# An antibody Fv against a Cro/CI family transcriptional regulator

The surface this antibody covered in the models was mostly helical and rich in charged side chains. The heavy chain lay along one helix of the target, a Cro/CI family transcriptional regulator from the Terrabacteria group, and met the light chain over the loop that follows it.

Target sequence: MIKSHLSKIMGEKRITIKEVHEKTGLSRNTISNLYNEKTKMIDFDTLDKLCEFLNCSVCDLLEHIKN

Starting Fv: VH: QVQLVQSGAEVRKPGASVKVSCKASGDTFTNLRISWVRQAPGQGLEWMGSIAVRSGFAAYAQKFQGRVTITADESTSTAYMELSSLRSEDTAIYYCARKDSLDNSLVSWGKGTLVTVSS VL: DIQMTQSPSTLSASIGDRVTITCRASEGVKSRLAWYQQKPGKAPKLLIYKASTLQSGAPSRFSGSGSGTDFTLTISSLQPDDFATYYCQQYMLLPQTFGGGTKLEIK

Nothing here was measured: the structures were predicted, and every binding outcome was inferred from them. Antibody residues carry H: or L: for the heavy or light chain, and target residues have no prefix. Numbering is sequential along each chain.

At the start, H:R33 and H:K99 formed salt bridges with E52, and H:S50 hydrogen-bonded to it. CDR-H2 covered the neighboring D48 and K49, both chains contacted N55 in the loop, and the light chain reached out to E12, K13 and D60. Each design made a single swap in the best design so far and was compared with it.

## The contacts around K23 and K13

With H:F57Y, binding was predicted to be comparable to that of the starting Fv. The phenylalanine, in CDR-H2, rested against K23, T24, K49, E52 and F53. Tyrosine kept all of this and added a hydrogen bond to the K23 backbone, which may have done little more than replace a bond to water. H:F57 stayed.

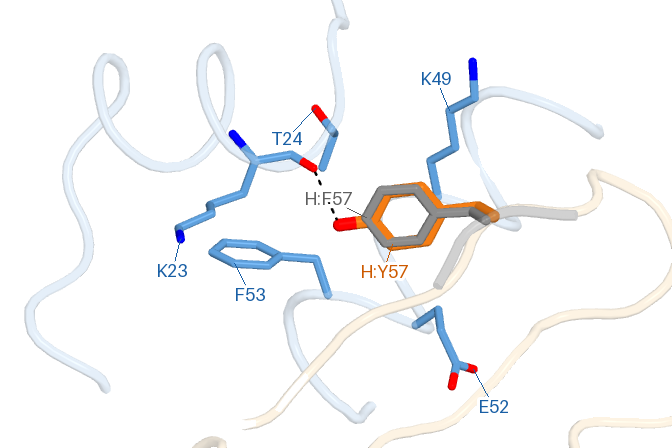
H:F57Y beside K23, T24, K49, E52 and F53, with the old side chain in gray, the new one in orange and target residues in blue. Here and below, any dashes link polar atoms that lie close in one sampled model; the discussion ignores those that don't recur across predictions.

For the L:M92W variant, computed affinity improved. This CDR-L3 methionine had leaned on E12 and made a backbone hydrogen bond to K13. Tryptophan preserved both and also packed against K13, probably because a broad ring can cover the aliphatic stems of these charged residues. Nearby, L:Q96 traded packing on N55 for a hydrogen bond, while H:N104 lost its packing with C56 and L:K30 with E12. The swap was carried forward.

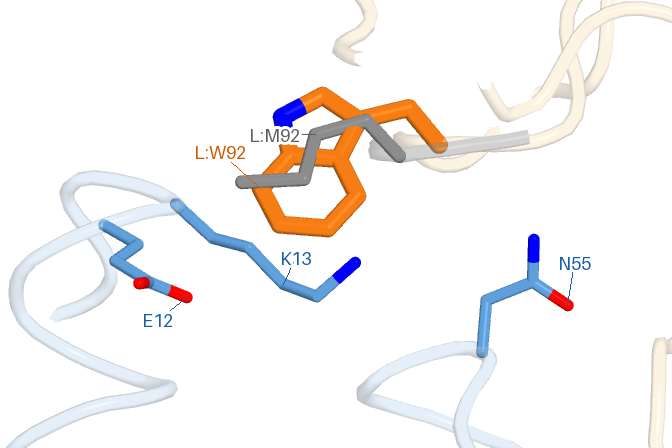
L:M92W with target residues E12, K13 and N55.

Given L:W92D, the Fv was expected to bind far less readily. No reliable model of the complex emerged, so there were no new contacts to examine. Aspartate has little of the nonpolar surface that methionine and tryptophan offered, and it would put a negative charge near E12. Either could explain the result, and L:W92 was retained.

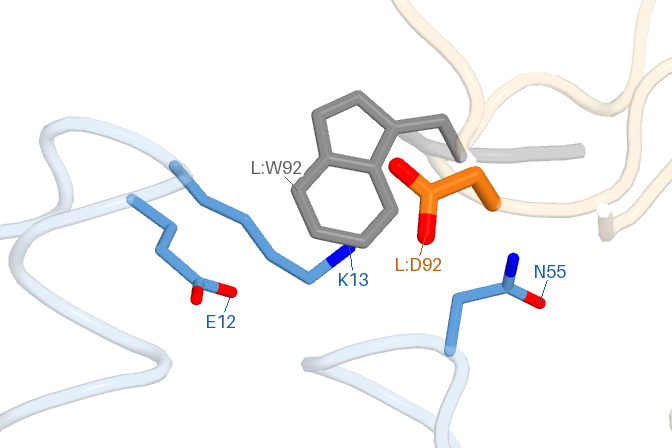
L:W92D with target residues E12, K13 and N55.

## The D48 to N55 stretch

Predicted affinity following H:N104A turned out higher. The CDR-H3 asparagine had hydrogen-bonded to the backbone of N55, whereas alanine only grazed that residue. Meanwhile H:R33 gained hydrogen bonds to the backbones of C51 and C56. My reading is that the smaller side chain let the arginine settle against the end of the helix, a worthwhile exchange for the lost bond. This became the best design so far.

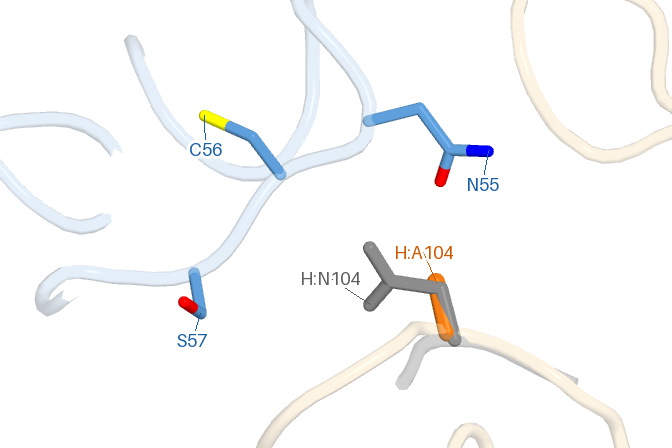
H:N104A with target residues N55, C56 and S57.

In the modelled complex, H:A52N bound about as favorably as the best design so far. The CDR-H2 alanine had touched both D48 and E52, and asparagine touched only D48. H:R54 went from packing against D48 to a salt bridge with it, while H:S55 lost its backbone hydrogen bond to D48 and its contact with K49. Gains and losses apparently cancelled, and the alanine remained.

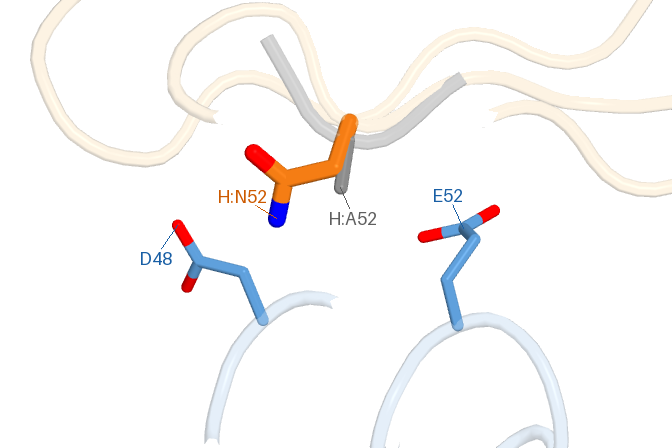
H:A52N with target residues D48 and E52.

When H:S50H was made, predicted binding was much poorer. In place of the serine's hydrogen bond to E52, histidine bonded to both the side chain and backbone of that glutamate and packed against it. But H:R33, now pressed against E52, lost its bonds to the C51 and C56 backbones, and H:R54 came off D48. The ring probably crowded a polar network that already fitted well, so the swap was dropped.

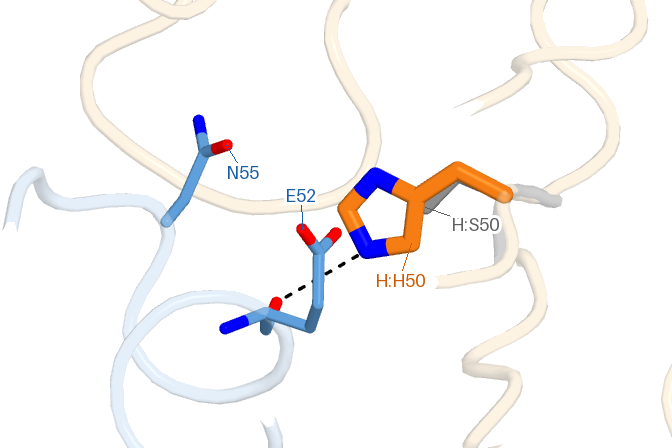
H:S50H with target residues E52 and N55.

For the H:R54H variant, computed affinity held steady. The CDR-H2 arginine had lain across F44 and D48, and the shorter histidine reached only F44. Giving up the positive charge and the D48 contact had no evident net cost, which suggests that the arginine drew little from being near that aspartate. H:R54 stayed in place.

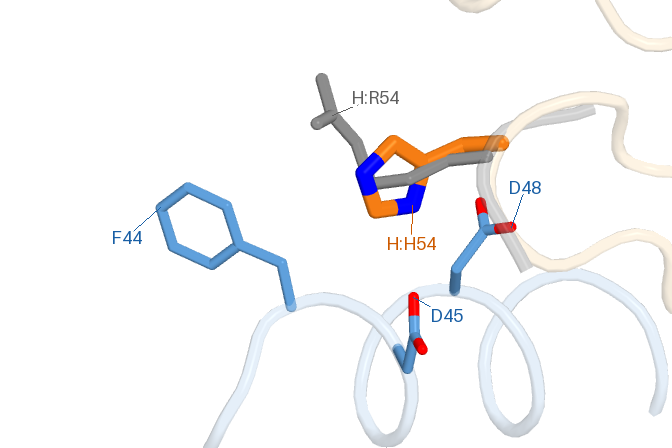
H:R54H with target residues F44, D45 and D48.

Carrying H:F57N, the Fv was predicted to bind far less readily. The complex could no longer be modelled with confidence. Phenylalanine and tyrosine had both bridged from K23 and T24 to K49, E52 and F53, a span that a small polar amide is unlikely to fill. I take the aromatic ring to be a main anchor, and it was kept.

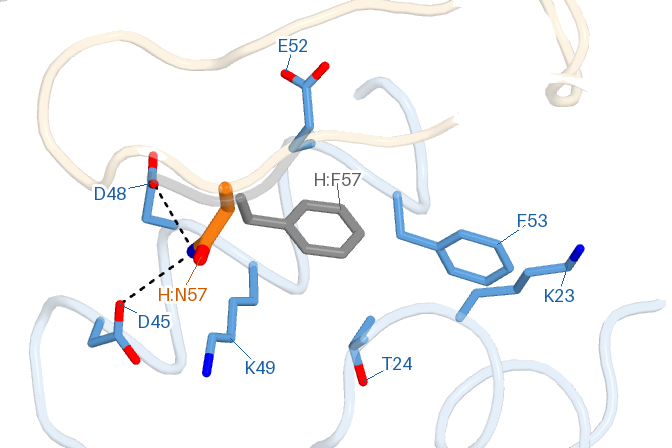
H:F57N with target residues K23, T24, D45, D48, K49, E52 and F53.

## CDR-L3 and CDR-H3 at the target's loops

Modelled affinity after L:Q96M came out higher. The CDR-L3 glutamine had packed against N55 and hydrogen-bonded to it, while methionine made only glancing contact, so the contacts do not explain the gain. Possibly a neutral, nonpolar side chain sat more comfortably where the two antibody chains meet, with H:K99 and L:Y91 already supplying polar partners for N55. The swap was adopted.

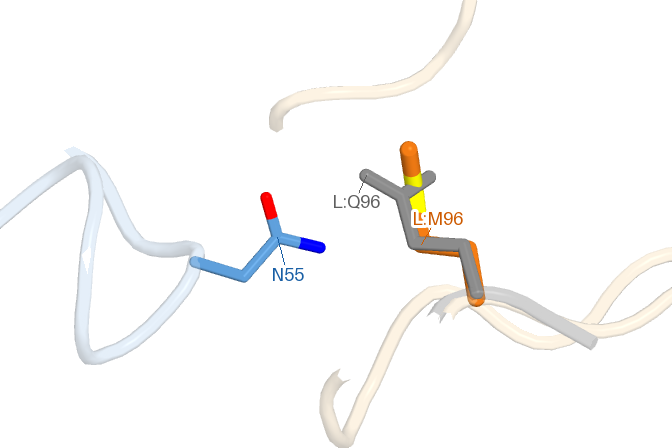
L:Q96M with target residue N55.

In the predicted complex, L:M96R bound much less favorably than the best design so far. Arginine restored a hydrogen bond to N55, but H:K99 lost its own, and H:R33 lost both its packing and its backbone bond with C51. A bulky cation close to these basic residues may have pushed them out of position. L:M96 was kept.

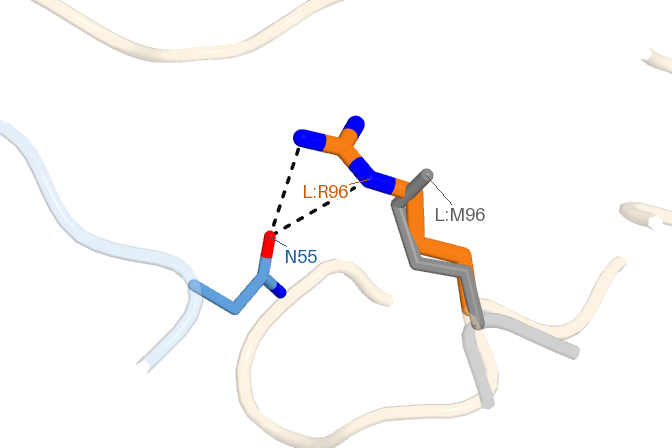
L:M96R with target residue N55.

With L:L93F in place, binding was expected to be comparable. Leucine and phenylalanine both rested on K13. A salt bridge appeared between L:E27 and R14, while L:L94 lost contact with F53. The larger ring seems to have shifted the contacts of the light chain without adding to its hold, and the leucine stayed.

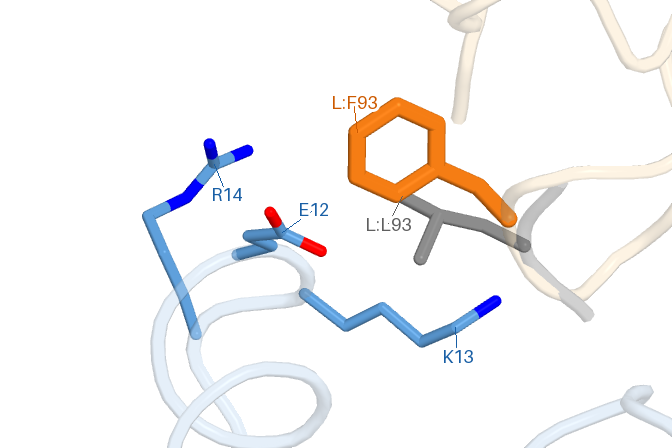
L:L93F with target residues E12, K13 and R14.

For H:S101T, predicted affinity again held steady. This CDR-H3 position only brushed S57, whether it carried serine or threonine. The extra methyl group presumably had nothing on the target to bury itself against, and the swap was not taken forward.

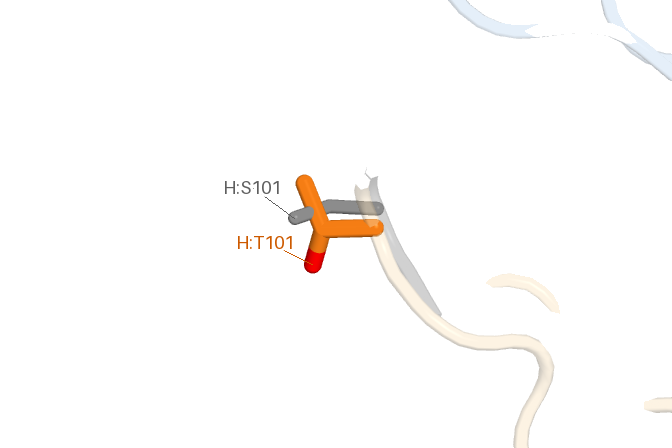
H:S101T, with no target residue near enough to be drawn.

## The F44 to F53 face

Bearing H:R54Y, the Fv was predicted to bind more readily. Tyrosine covered F44 and D48, as arginine had, and H:S55 gained a hydrogen bond to D48. Some packing went, between H:R33 and C51, H:A52 and D48, and H:S55 and D45. A six-membered aromatic ring probably suited F44 better than a flexible arginine did, while still reaching D48, which the smaller histidine had not. This became the best design so far.

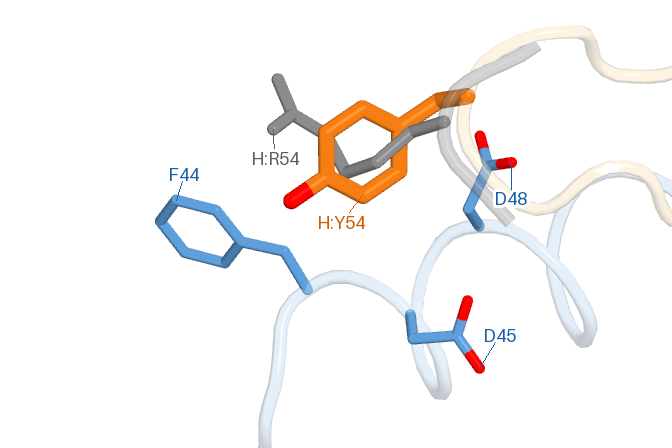
H:R54Y with target residues F44, D45 and D48.

Computed affinity following H:S50N turned out lower. Asparagine hydrogen-bonded to E52 just as serine had, so the contacts alone give no reason for the decline. Taken with the heavier penalty for histidine, it suggests that space beside E52 was tight and that the cost rose with side-chain size. H:S50 was retained.

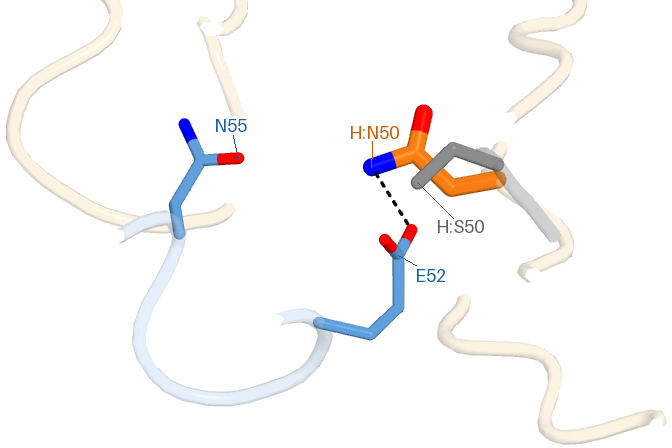
H:S50N with target residues E52 and N55.

In the models, H:Y54F bound about as favorably as the best design so far. Phenylalanine lay against F44 and D48 just as tyrosine did. Removing the hydroxyl made no clear difference, which supports the idea that the ring was what counted here. The tyrosine stayed.

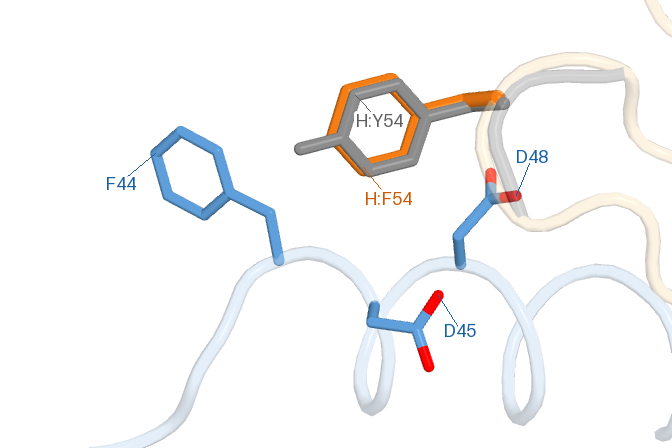
H:Y54F with target residues F44, D45 and D48.

Once H:A52M was introduced, predicted binding was far poorer. Alanine had touched E52, and methionine reached D48 as well. However, H:Y54 lost both F44 and D48, and H:S55 lost its backbone hydrogen bond to D48. The long side chain probably wedged CDR-H2 away from the helix. The shorter asparagine had cost the same backbone bond but had been tolerated, in a design that still had H:R54 to pair with D48. H:A52 was kept.

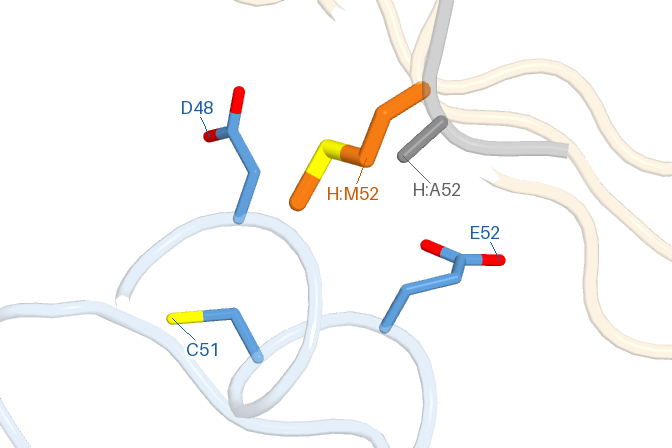
H:A52M with target residues D48, C51 and E52.

For the L:L94S variant, modelled affinity was about the same. The CDR-L3 leucine had packed against F53 and N55, whereas serine made no consistent contact with the target. L:M96 picked up packing against N55, which may have offset the loss. The leucine remained.

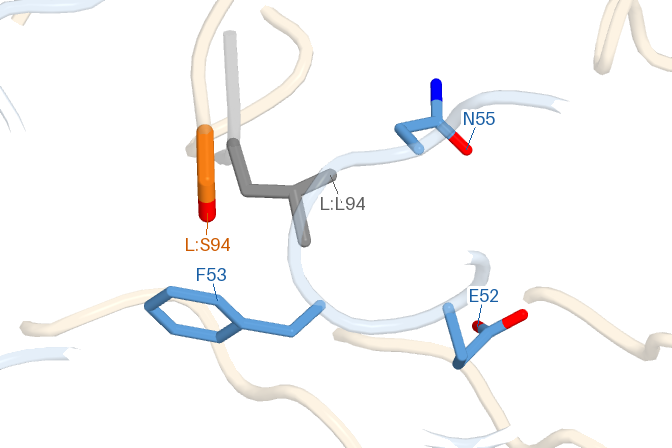
L:L94S with target residues E52, F53 and N55.

## The assembled interface

The best design overall combined L:M92W, H:N104A, L:Q96M and H:R54Y. It was predicted to bind far better than the starting Fv, and its interface was modelled with confidence.

Final Fv: VH: QVQLVQSGAEVRKPGASVKVSCKASGDTFTNLRISWVRQAPGQGLEWMGSIAVYSGFAAYAQKFQGRVTITADESTSTAYMELSSLRSEDTAIYYCARKDSLDASLVSWGKGTLVTVSS VL: DIQMTQSPSTLSASIGDRVTITCRASEGVKSRLAWYQQKPGKAPKLLIYKASTLQSGAPSRFSGSGSGTDFTLTISSLQPDDFATYYCQQYWLLPMTFGGGTKLEIK

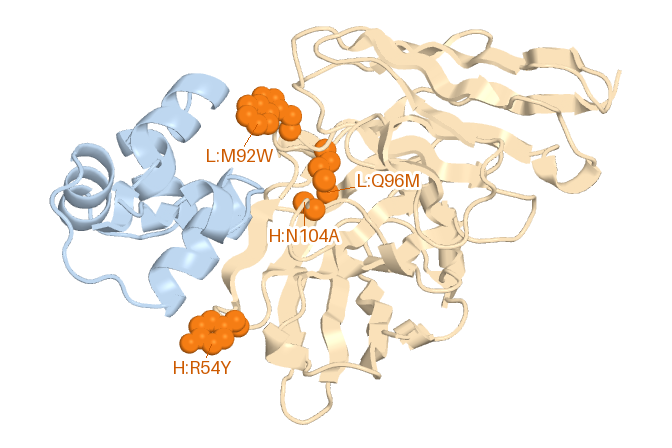
The whole final complex, with the target in pale blue, the Fv in pale orange and the side chains that differ from the start as orange spheres.

The predictions favored a compact polar center flanked by aromatic rings. At the center, E52 took salt bridges from H:R33 and H:K99 and a hydrogen bond from a small serine at H:50, while N55 was held by H:K99 and the backbone of L:Y91. H:S55 bonded to D48, and L:K30 and L:R32 paired with E12 and D60. These arginines and lysines, H:S55 and L:Y91 were never varied, so their importance is inferred from contacts alone.

On the flanks, the models favored phenylalanine or tyrosine at H:57 for the patch between K23 and F53, either of the same rings at H:54 over F44, and tryptophan at L:92 across E12 and K13. Near N55 they preferred alanine at H:104 and methionine at L:96 to amides that bonded directly to the target. H:101, L:93 and L:94 each tolerated the one swap tried.

The changes to avoid, by these predictions, were enlarging H:50, placing a long side chain at H:52, adding a positive charge at L:96, and replacing the rings at H:57 or L:92 with small polar or acidic residues. An added contact was a poor guide to predicted binding, especially when it displaced those its neighbors already made.